The target was a DUF2007 domain-containing protein from Chloroflexota, or possibly one domain of it.

Target sequence: MWVEVKRAPNLMMAEMWRELFEAEGIPTRLLPATGDVTDMGDELVAYQVLVPSDKAHLIEEILRKV

Starting antibody Fv, numbered sequentially along the heavy (H:) and light (L:) chains: VH: DVQLQESGPGLVKPSQSLSLTCTVTGYSITSGKFWNWIRQFPGNKLEWMGYIYSRGRTLYNPSLKSRISITRDTSKNQFFLQLNSVTTEDTATYYCAIIGFFENYWGQGTLVTVSA VL: DIVLTQSPTIMSVSPGEKVTLTCSASSSSSNNLFYWYQQKPGSSPKVWIYSTSNLASGVPARFSGSGSGTSYSLTISSMEAEDAASYFCLQIGPSGNTFGGGTKLELK

Here is the predicted structure of the unmutated complex.
């Protein structure tokens, strides 16, 4: 089960959150918040940052450290 | 060991196009990284120009959007900058870089002078 | 568009003095990430402080970063000769990335 722990305003920031969480050993997935990403310009679409539900409790501590 | 190296002509005439290559070793440019071009003007001001993402999508600085193109050749592990219709105001040192949360790798930079 | 203002453009500081460099954003957003870069002549910029307050690897403990909203700072508790460099702030935000104009820090 994957749960949203962060909402990023664009793809670059979503990937930066994924970089942080994966460095902490937490598998991370990104989904566009508004449905399908089309072929152009969608890097400015908001993204859900998802982690496994059994790891979600670690996110607050990780974010406090950064 | 990640390295980025800029290459291209050091002198470009006004109204022509500026074209640069970034050659990448130690990472595949198809990895999930943001491959950026940044320039530094005389007087040291930095300007982010844009990036290409691993699937070939781009985002450009709005001030440059009408003149800029960032592309890649995955078989050569290179990405490219093209800036059209240059003026002397485009004289700068051009860097290619990865910018991420922790990962931050820059090339050494290449000076491009725009002069008649 | 976000503008990052760093003042003064040049700062001269005696050895051992406390240094505070500032970076002001034209508007605030809770979605921004804020970085500091150090650059010495002949070299590319290097990340010095990431995510407001975290020192990059190898950065001396005399450096610190702080800030929120529109006001961010880099502090050196006691100036050393090796700290003379140009310092740039960077905001990574929803609409793209913006560098500050830089402050050149010189040793008096």
């Amino acid at each position: 089960m994957w749960v949203e722990v962060k909402r990023a305003p664009n793809l670059m920031m979503a990937e930066m959150w994924r970089e942080l969480f994966e460095a902490e050993g937490i598998p991370t997935r990104l989904l566009p918040a508004t449905g399908d990403v089309t072929d152009m310009g969608d890097e400015l679409v908001a993204y859900q940052v998802l982690v496994p539900s059994d790891k979600a409790h670690l996110i607050e501590e990780i974010l406090r450290k950064v | 060991d990640v390295q980025l190296q800029e290459s291209g002509p050091g002198l470009v005439k006004p109204s022509q196009s500026l074209s640069l290559t970034c050659t990448v070793t130690g990472y595949s440019i198809t990895s999930g990284k943001f491959w950026n071009w940044i320039r530094q003007f005389p007087g040291n001001k930095l300007e982010w120009m844009g990036y290409i993402y691993s699937r070939g999508r781009t985002l450009y600085n709005p001030s440059l959007k009408s003149r800029i193109s960032i592309t890649r050749d995955t078989s050569k592990n290179q990405f490219f900058l093209q800036l059209n219709s240059v003026t002397t105001e485009d004289t700068a040192t051009y860097y290619c870089a990865i910018i991420g949360f922790f990962e931050n790798y820059w090339g050494q930079g290449t000076l491009v002078t725009v002069s008649a | 568009d976000i503008v990052l203002t760093q003042s003064p453009t040049i700062m001269s500081v005696s050895p051992g003095e406390k240094v505070t460099l500032t970076c002001s954003a034209s508007s605030s957003s809770s979605n921004n990430l804020f970085y500091w870069y150090q650059q010495k002549p002949g070299s590319s910029p290097k990340v010095w402080i990431y995510s407001t307050s975290n020192l990059a690897s190898g950065v001396p403990a005399r450096f610190s970063g702080s800030g929120s909203g529109t006001s961010y700072s880099l502090t050196i508790s006691s100036m050393e000769a090796e700290d003379a460099a140009s310092y740039f702030c960077l905001q990574i935000g929803p609409s793209g990335n913006t560098f500050g104009g830089g402050t050149k820090l010189e040793l008096k």

All structures were computer predictions, and each outcome was calculated from the modelled interface rather than measured.

The first variant, H:F34Y/H:L59I, was compared with the starting design as incumbent. H:Phe34 in CDR-H1 had packed against the target's helical Leu11, Met12 and Glu15, and H:Leu59 in CDR-H2 against its loop residue Leu44. The pair was computed to be strongly unfavorable and was dropped. No reliable pose emerged, so neither the added hydroxyl nor the shifted branch point could be singled out.

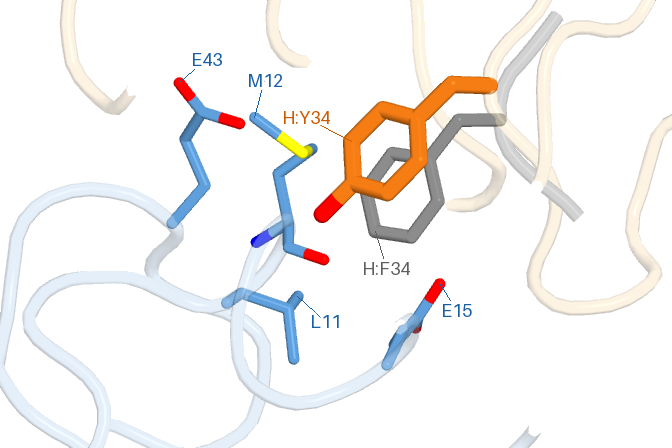
H:F34Y near the target's Leu11, Met12, Glu15 and Glu43, with the old side chain in gray, the new one in orange and target residues in blue. These views use one predicted model apiece and draw its polar contacts as dashes; the text goes by what most predictions agree on, which may be fewer bonds.

H:T58N altered a CDR-H2 threonine that only grazed the target's Glu43. By the model, binding was about as likely as before, and the incumbent stayed. Asparagine made the same marginal contact, as might be expected when one small polar residue replaces another at the edge of an interface.

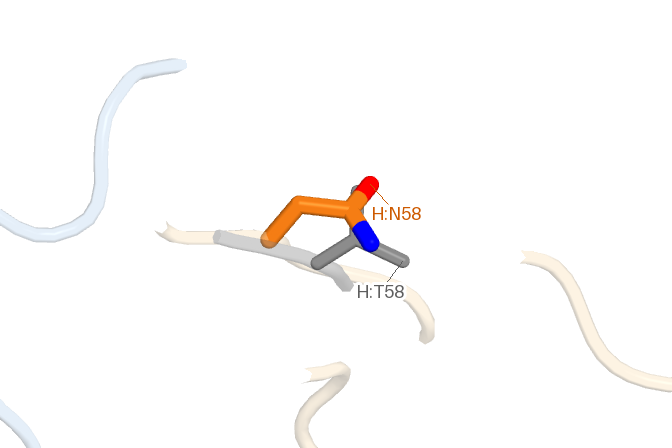
H:T58N, with no target residue close enough to be drawn.

H:E103Y replaced a CDR-H3 glutamate whose backbone hydrogen-bonded to the target's Glu19, although their negative charges lay close together. The substitution was computed to be unfavorable and was not kept. Tyrosine packed against Glu19 without the backbone bond, while H:Phe101 gained contact with the target's Trp17 and stopped packing on Glu19. Disturbing the loop's hold on Glu19 apparently cost more than removing the repulsion saved.

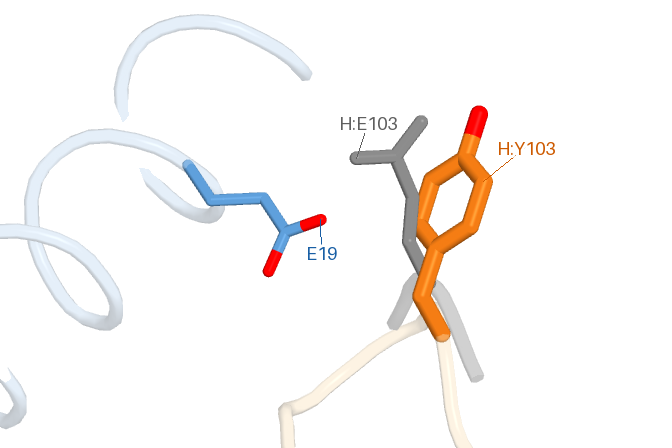
H:E103Y beside the target's Glu19.

In CDR-L3, L:G93Y put a ring on a glycine whose backbone hydrogen-bonded to the target's Asn10. This variant was less likely to bind, by the model, and was set aside. The bond disappeared, and tyrosine merely brushed the target's Asn10 and Met13. Glycine allows close approaches and unusual backbone angles, either of which this bond may have required.

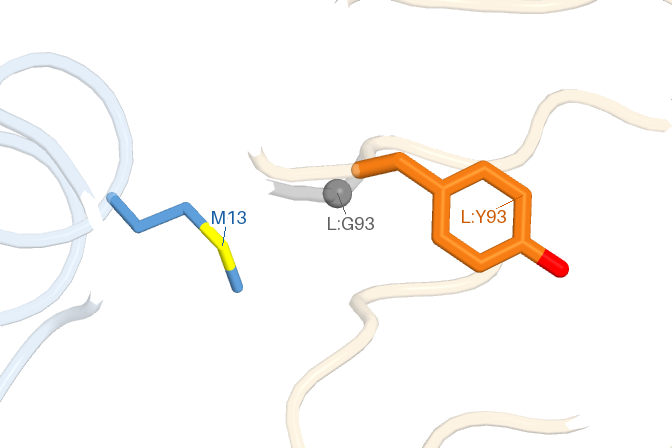
L:G93Y near the target's Met13.

H:F34V/L:P94Y changed both chains. H:Phe34 had lain against the target's Leu11, Met12 and Glu15, while L:Pro94 packed on Pro9 and made a backbone hydrogen bond to Asn10. The computed effect was roughly neutral, leaving the incumbent in place.

The pose nevertheless shifted. Valine touched the target's Met12 and Met16, and tyrosine kept proline's contacts while adding packing and a hydrogen bond to the backbone of Leu44. H:Lys33 gained a salt bridge to Glu19 and H:Ser54 a hydrogen bond to Glu15, but the bonds from H:Tyr53 to Glu15 and H:Phe101 to Glu19 were lost. Gains and losses seemed to cancel.

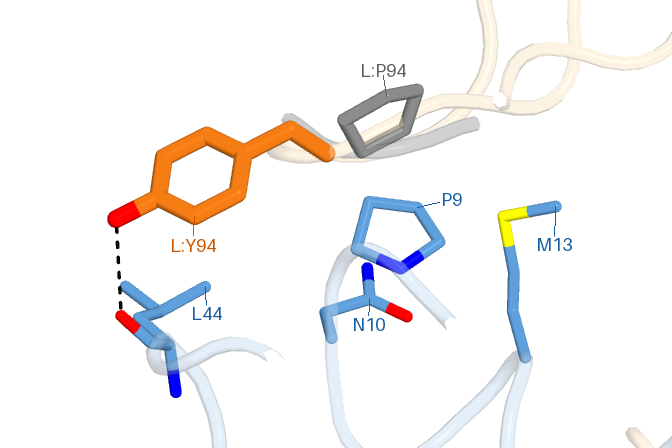
L:P94Y among the target's Pro9, Asn10, Met13 and Leu44.

L:Y35V shortened a CDR-L1 tyrosine that rested on the target's Met16. The result was computed to be unfavorable, and tyrosine was retained. The complex could not be placed with confidence, so any explanation was tentative, but methionine packs well against aromatic rings and valine may have lacked the reach.

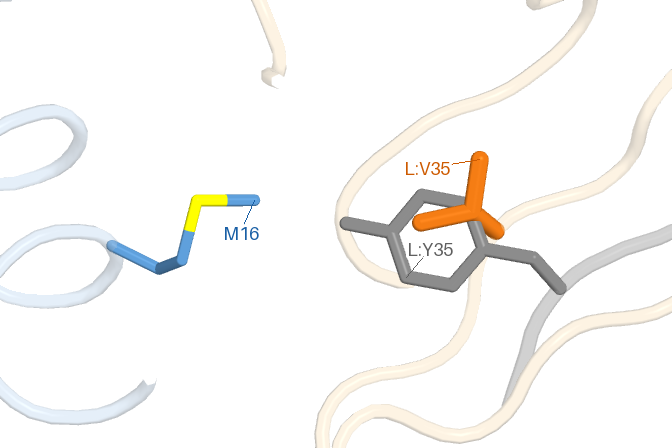
L:Y35V near the target's Met16.

H:R57I/H:F101Y came next. H:Arg57 in CDR-H2 had packed against the target's Glu43. H:Phe101 in CDR-H3 had contacted Met16, Glu19, Leu20 and Val66, with a backbone hydrogen bond to Glu19. By the model, this variant was more likely to bind, and it became the incumbent.

Isoleucine packed on the target's Leu11, while tyrosine kept the ring's contacts except Val66. Elsewhere, H:Tyr51 gained a hydrogen bond to the backbone of Met12, and H:Leu59 reached Asn10. A better seating of CDR-H2 may have helped, though the credit could not be divided between the substitutions.

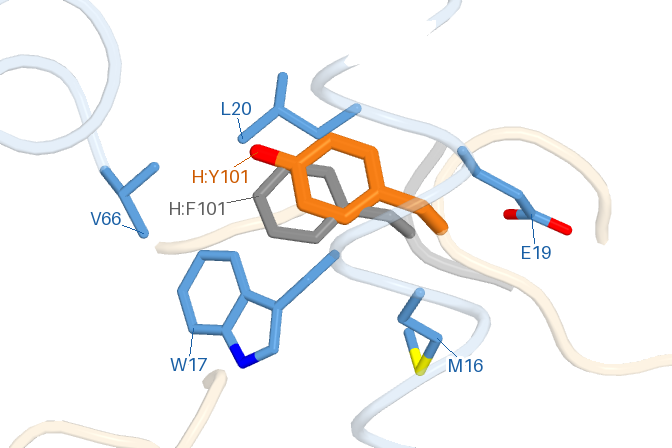
H:F101Y with the target's Met16, Trp17, Glu19, Leu20 and Val66.

H:Y51F/L:G93D involved H:Tyr51, which packed on the target's Met12 and bonded to its backbone, and L:Gly93, with its backbone bond to Asn10. The combination was computed to be highly unfavorable and was discarded. Phenylalanine still touched Met12 but lacked a hydroxyl, and aspartate only skimmed Met12 and Met13. Both bonds vanished, and the shifted pose also separated H:Ile99 from Met12. Either substitution could have been responsible, although the bond to Asn10 had likewise been lost with tyrosine at L:93.

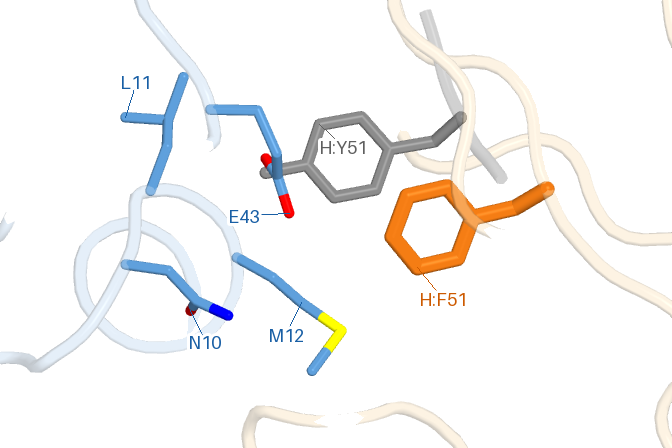
H:Y51F with the target's Asn10, Leu11, Met12 and Glu43.

In H:Y53V/L:S51T, the CDR-H2 tyrosine had packed on the target's Leu11 and Glu15 and hydrogen-bonded to the latter, whereas the CDR-L2 serine scarcely reached Val66. Binding became much less likely, by the model, so neither was carried forward. Neither new residue held a consistent contact, and as the pose moved, H:Phe34 lost Leu11 and H:Tyr51 lost its bond to Met12. Removing the tyrosine was the more plausible cause, given its larger role, but it was not tested alone.

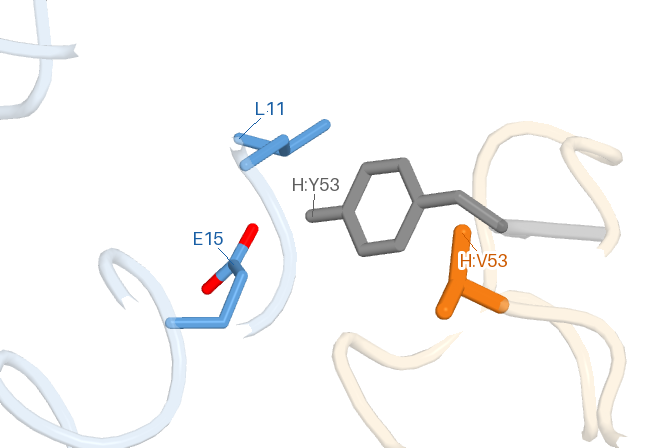
H:Y53V near the target's Leu11 and Glu15.

L:N31I replaced a CDR-L1 asparagine that, in the incumbent, hydrogen-bonded to Lys6 on a target strand. This substitution was computed to be very unfavorable and was rejected. Isoleucine found no stable partner, and new packing by L:Asn32 and L:Ile92 on the target's Met13 did not compensate. The site probably called for a polar group, which a hydrocarbon side chain could not supply.

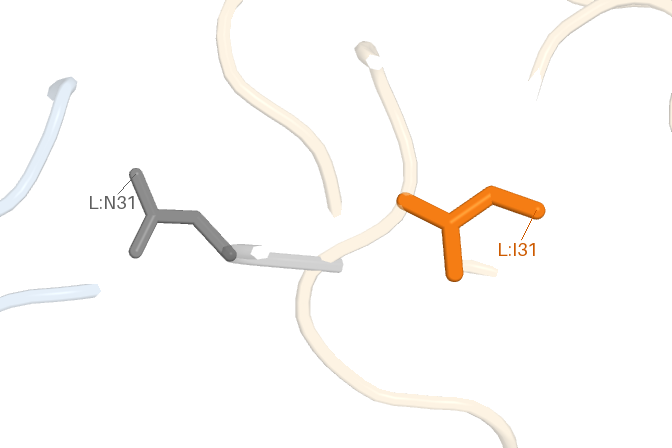
L:N31I, with the old binder laid onto the new pose and no target residue near enough to be drawn.

H:F34L/H:Y101F changed the ring lying on the target's Leu11, Met12 and Glu15, together with the one lying on Met16, Glu19 and Leu20. The variant was far less likely to bind, by the model, and the incumbent stood. Leucine retained only Met12, while phenylalanine preserved tyrosine's contacts and regained Val66. H:Leu59 also lost Asn10. Reduced coverage at H:34 may have mattered, but valine there had been tolerated alongside L:P94Y in a shifted pose, and the missing hydroxyl at H:101 could also have contributed.

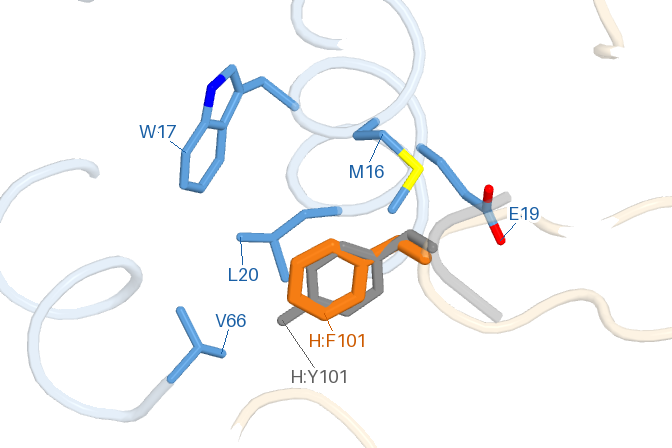
H:Y101F with the target's Met16, Trp17, Glu19, Leu20 and Val66.

H:Y101I altered only the tyrosine spanning the target's Met16, Glu19 and Leu20, whose backbone bonded to Glu19. The computed effect was severely unfavorable, and tyrosine stayed. Isoleucine touched only Met16, the backbone bond was gone, and neighboring H:Phe102 lost Leu20. Since both phenylalanine and tyrosine had covered this stretch of helix, a broad ring seemed to offer something that hydrophobicity alone did not.

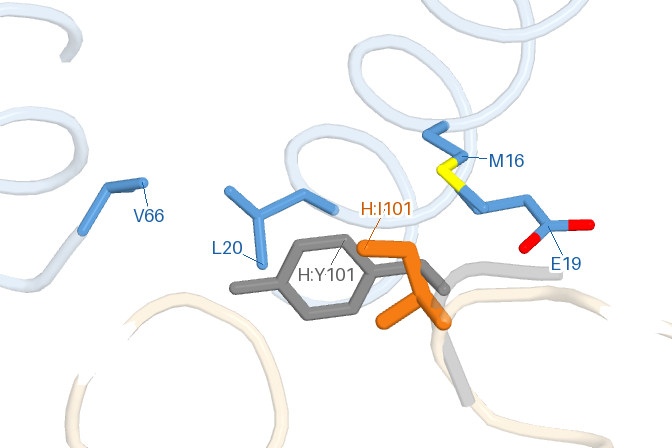
H:Y101I near the target's Met16, Glu19, Leu20 and Val66.

H:Y60M replaced a CDR-H2 tyrosine with no persistent target contact. The model found binding neither more nor less likely to any clear degree, so the incumbent remained. Methionine just reached the target's Asp42, and H:Tyr51 lost its bond to the Met12 backbone. The position appeared peripheral, and that bond evidently could be lost without a clear penalty.

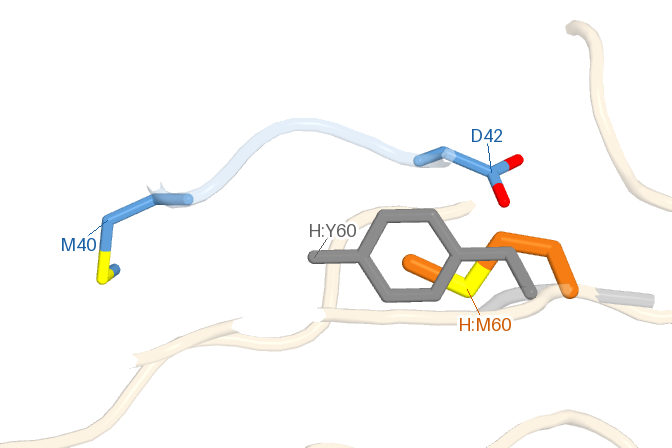
H:Y60M near the target's Met40 and Asp42.

H:I57N exchanged the isoleucine on the target's Leu11 for a polar residue of similar size. It was computed to be essentially neutral and was not adopted. Asparagine also packed on Leu11, suggesting that the earlier gain from H:R57I/H:F101Y had not depended on a hydrophobic side chain at H:57.

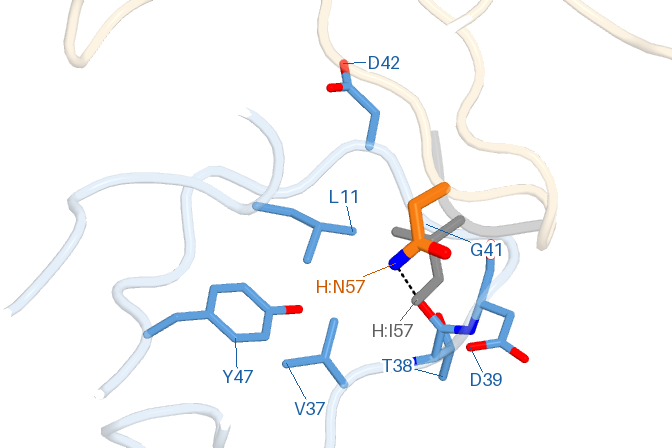
H:I57N with the target's Leu11 and nearby residues including Asp39, Asp42 and Tyr47.

H:G100S added a small side chain to a CDR-H3 glycine that lightly touched the target's Met16 and Glu19. The substitution was computed to be favorable, making this variant the incumbent. Serine hydrogen-bonded to Glu19, probably because a compact hydroxyl could meet the carboxylate without crowding the helix.

The light chain also gained contacts: L:Ser30 made a backbone bond to the target's Lys6, L:Asn31 packed on Pro9, and L:Leu33 reached Val66. H:Tyr53 stopped packing on Glu15, but kept its hydrogen bond.

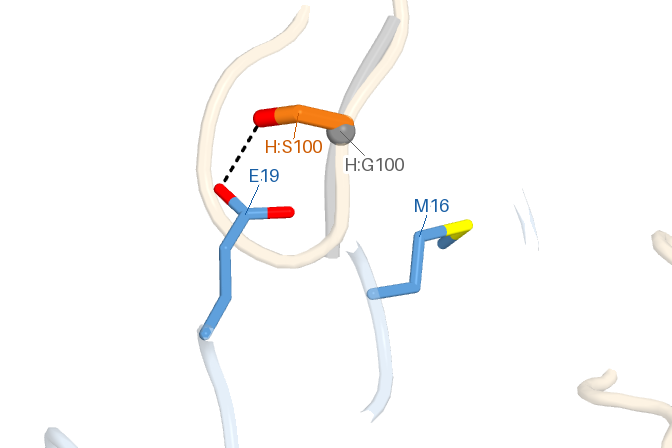
H:G100S beside the target's Met16 and Glu19.

H:F102H changed the CDR-H3 ring that lay against the target's Glu19 and Ala23. By the model, binding was much less likely, and phenylalanine was kept. Histidine made only glancing contact with Glu19, the bond from H:Ser100 disappeared, and the light chain's new contacts with Lys6 and Pro9 went too. The smaller, more polar ring probably supported the loop less well against the helix.

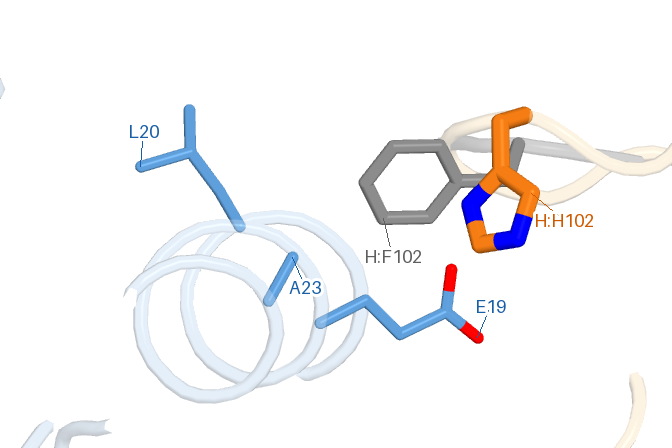
H:F102H near the target's Glu19, Leu20 and Ala23.

H:L59Y enlarged the leucine that packed on the target's Asn10 and Leu44. This was computed to be unfavorable, and the incumbent was unchanged. Tyrosine kept Asn10 but traded Leu44 for Glu43. L:Ile92 gained Met12, yet CDR-L1 lost its hydrogen bonds to Lys6 and the Arg7 backbone, along with L:Leu33's packing on Trp17. Leucine's particular shape may have suited this site, which would also fit the earlier result for the pair containing H:L59I.

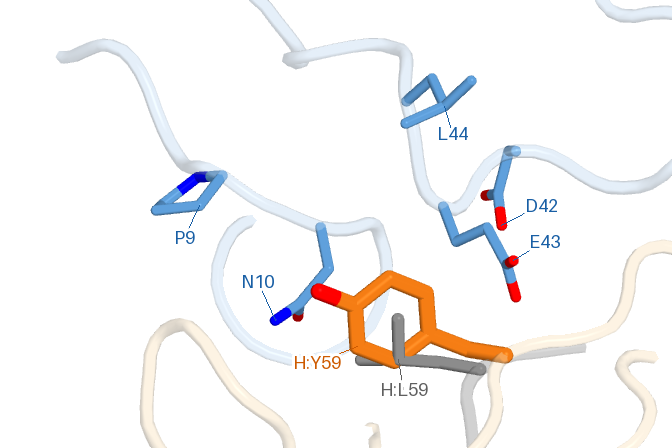
H:L59Y among the target's Pro9, Asn10, Asp42, Glu43 and Leu44.

H:F102H/L:F34L combined replacement of the ring on the target's Glu19 and Ala23 with a change to a CDR-L1 phenylalanine that made no lasting target contact. The pair was computed to be strongly unfavorable and was dropped. Histidine only brushed Glu19 and Ala23, and leucine made no steady contact. CDR-L1 gained packing on Trp17 and a bond to the Val66 backbone, but lost contacts with Lys6, Arg7 and Pro9. Histidine alone had carried a similarly large penalty, so L:F34L offered no evident rescue.

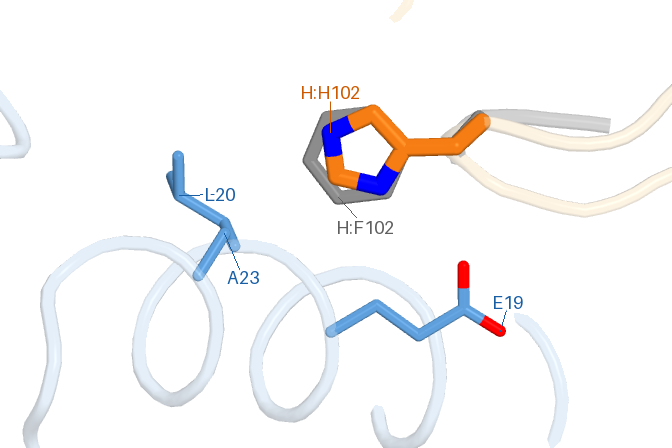
H:F102H in the paired variant, near the target's Glu19, Leu20 and Ala23.

The best design overall carried H:R57I/H:G100S/H:F101Y. By the model, it was far more likely to bind than the starting design, with moderate confidence in its interface.

Final sequences: VH: DVQLQESGPGLVKPSQSLSLTCTVTGYSITSGKFWNWIRQFPGNKLEWMGYIYSRGITLYNPSLKSRISITRDTSKNQFFLQLNSVTTEDTATYYCAIISYFENYWGQGTLVTVSA VL: DIVLTQSPTIMSVSPGEKVTLTCSASSSSSNNLFYWYQQKPGSSPKVWIYSTSNLASGVPARFSGSGSGTSYSLTISSMEAEDAASYFCLQIGPSGNTFGGGTKLELK

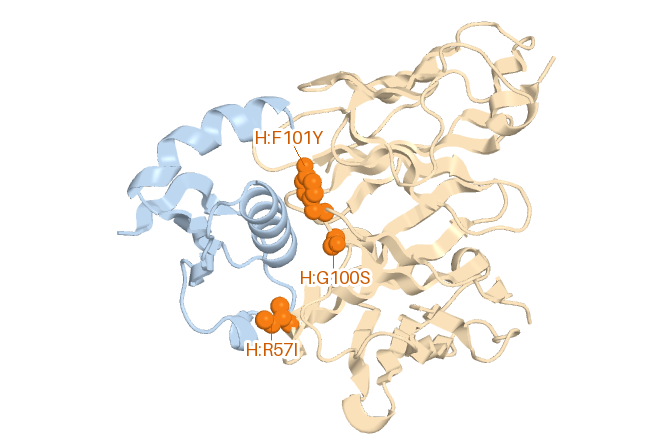
The whole final complex, with the target in pale blue, the binder in pale orange and side chains that differ from the start as orange spheres.

The predictions favored a binder that covered the target's helical surface from Leu11 to Ala23 with nonpolar side chains while meeting its glutamates with hydrogen bonds. In CDR-H3, that meant a small hydroxyl at H:100 for Glu19, an aromatic ring at H:101 across Met16 and Leu20, and phenylalanine at H:102 against Glu19 and Ala23. Around Leu11, Met12 and Glu15, the best design retained H:Phe34, H:Tyr51 and H:Tyr53, although these were changed only in pairs. Leucine at H:59 suited the target's Asn10 and Leu44.

On the light chain, the predictions favored tyrosine at L:35 against Met16, a polar asparagine at L:31 near the target's Lys6 and Arg7, and glycine at L:93 for the backbone bond to Asn10. L:Leu33 and L:Ile92 supplied further packing on Met13 and Met16, but were never varied. H:57, H:58 and H:60 tolerated the single substitutions tried.

The changes to avoid, by the model, were trading contacting aromatic rings for short aliphatic side chains or histidine, adding bulk at L:93 or H:59, and making L:31 hydrophobic. Even removing a like charge near Glu19 was disfavored when tyrosine took its place and the loop's contacts were disturbed.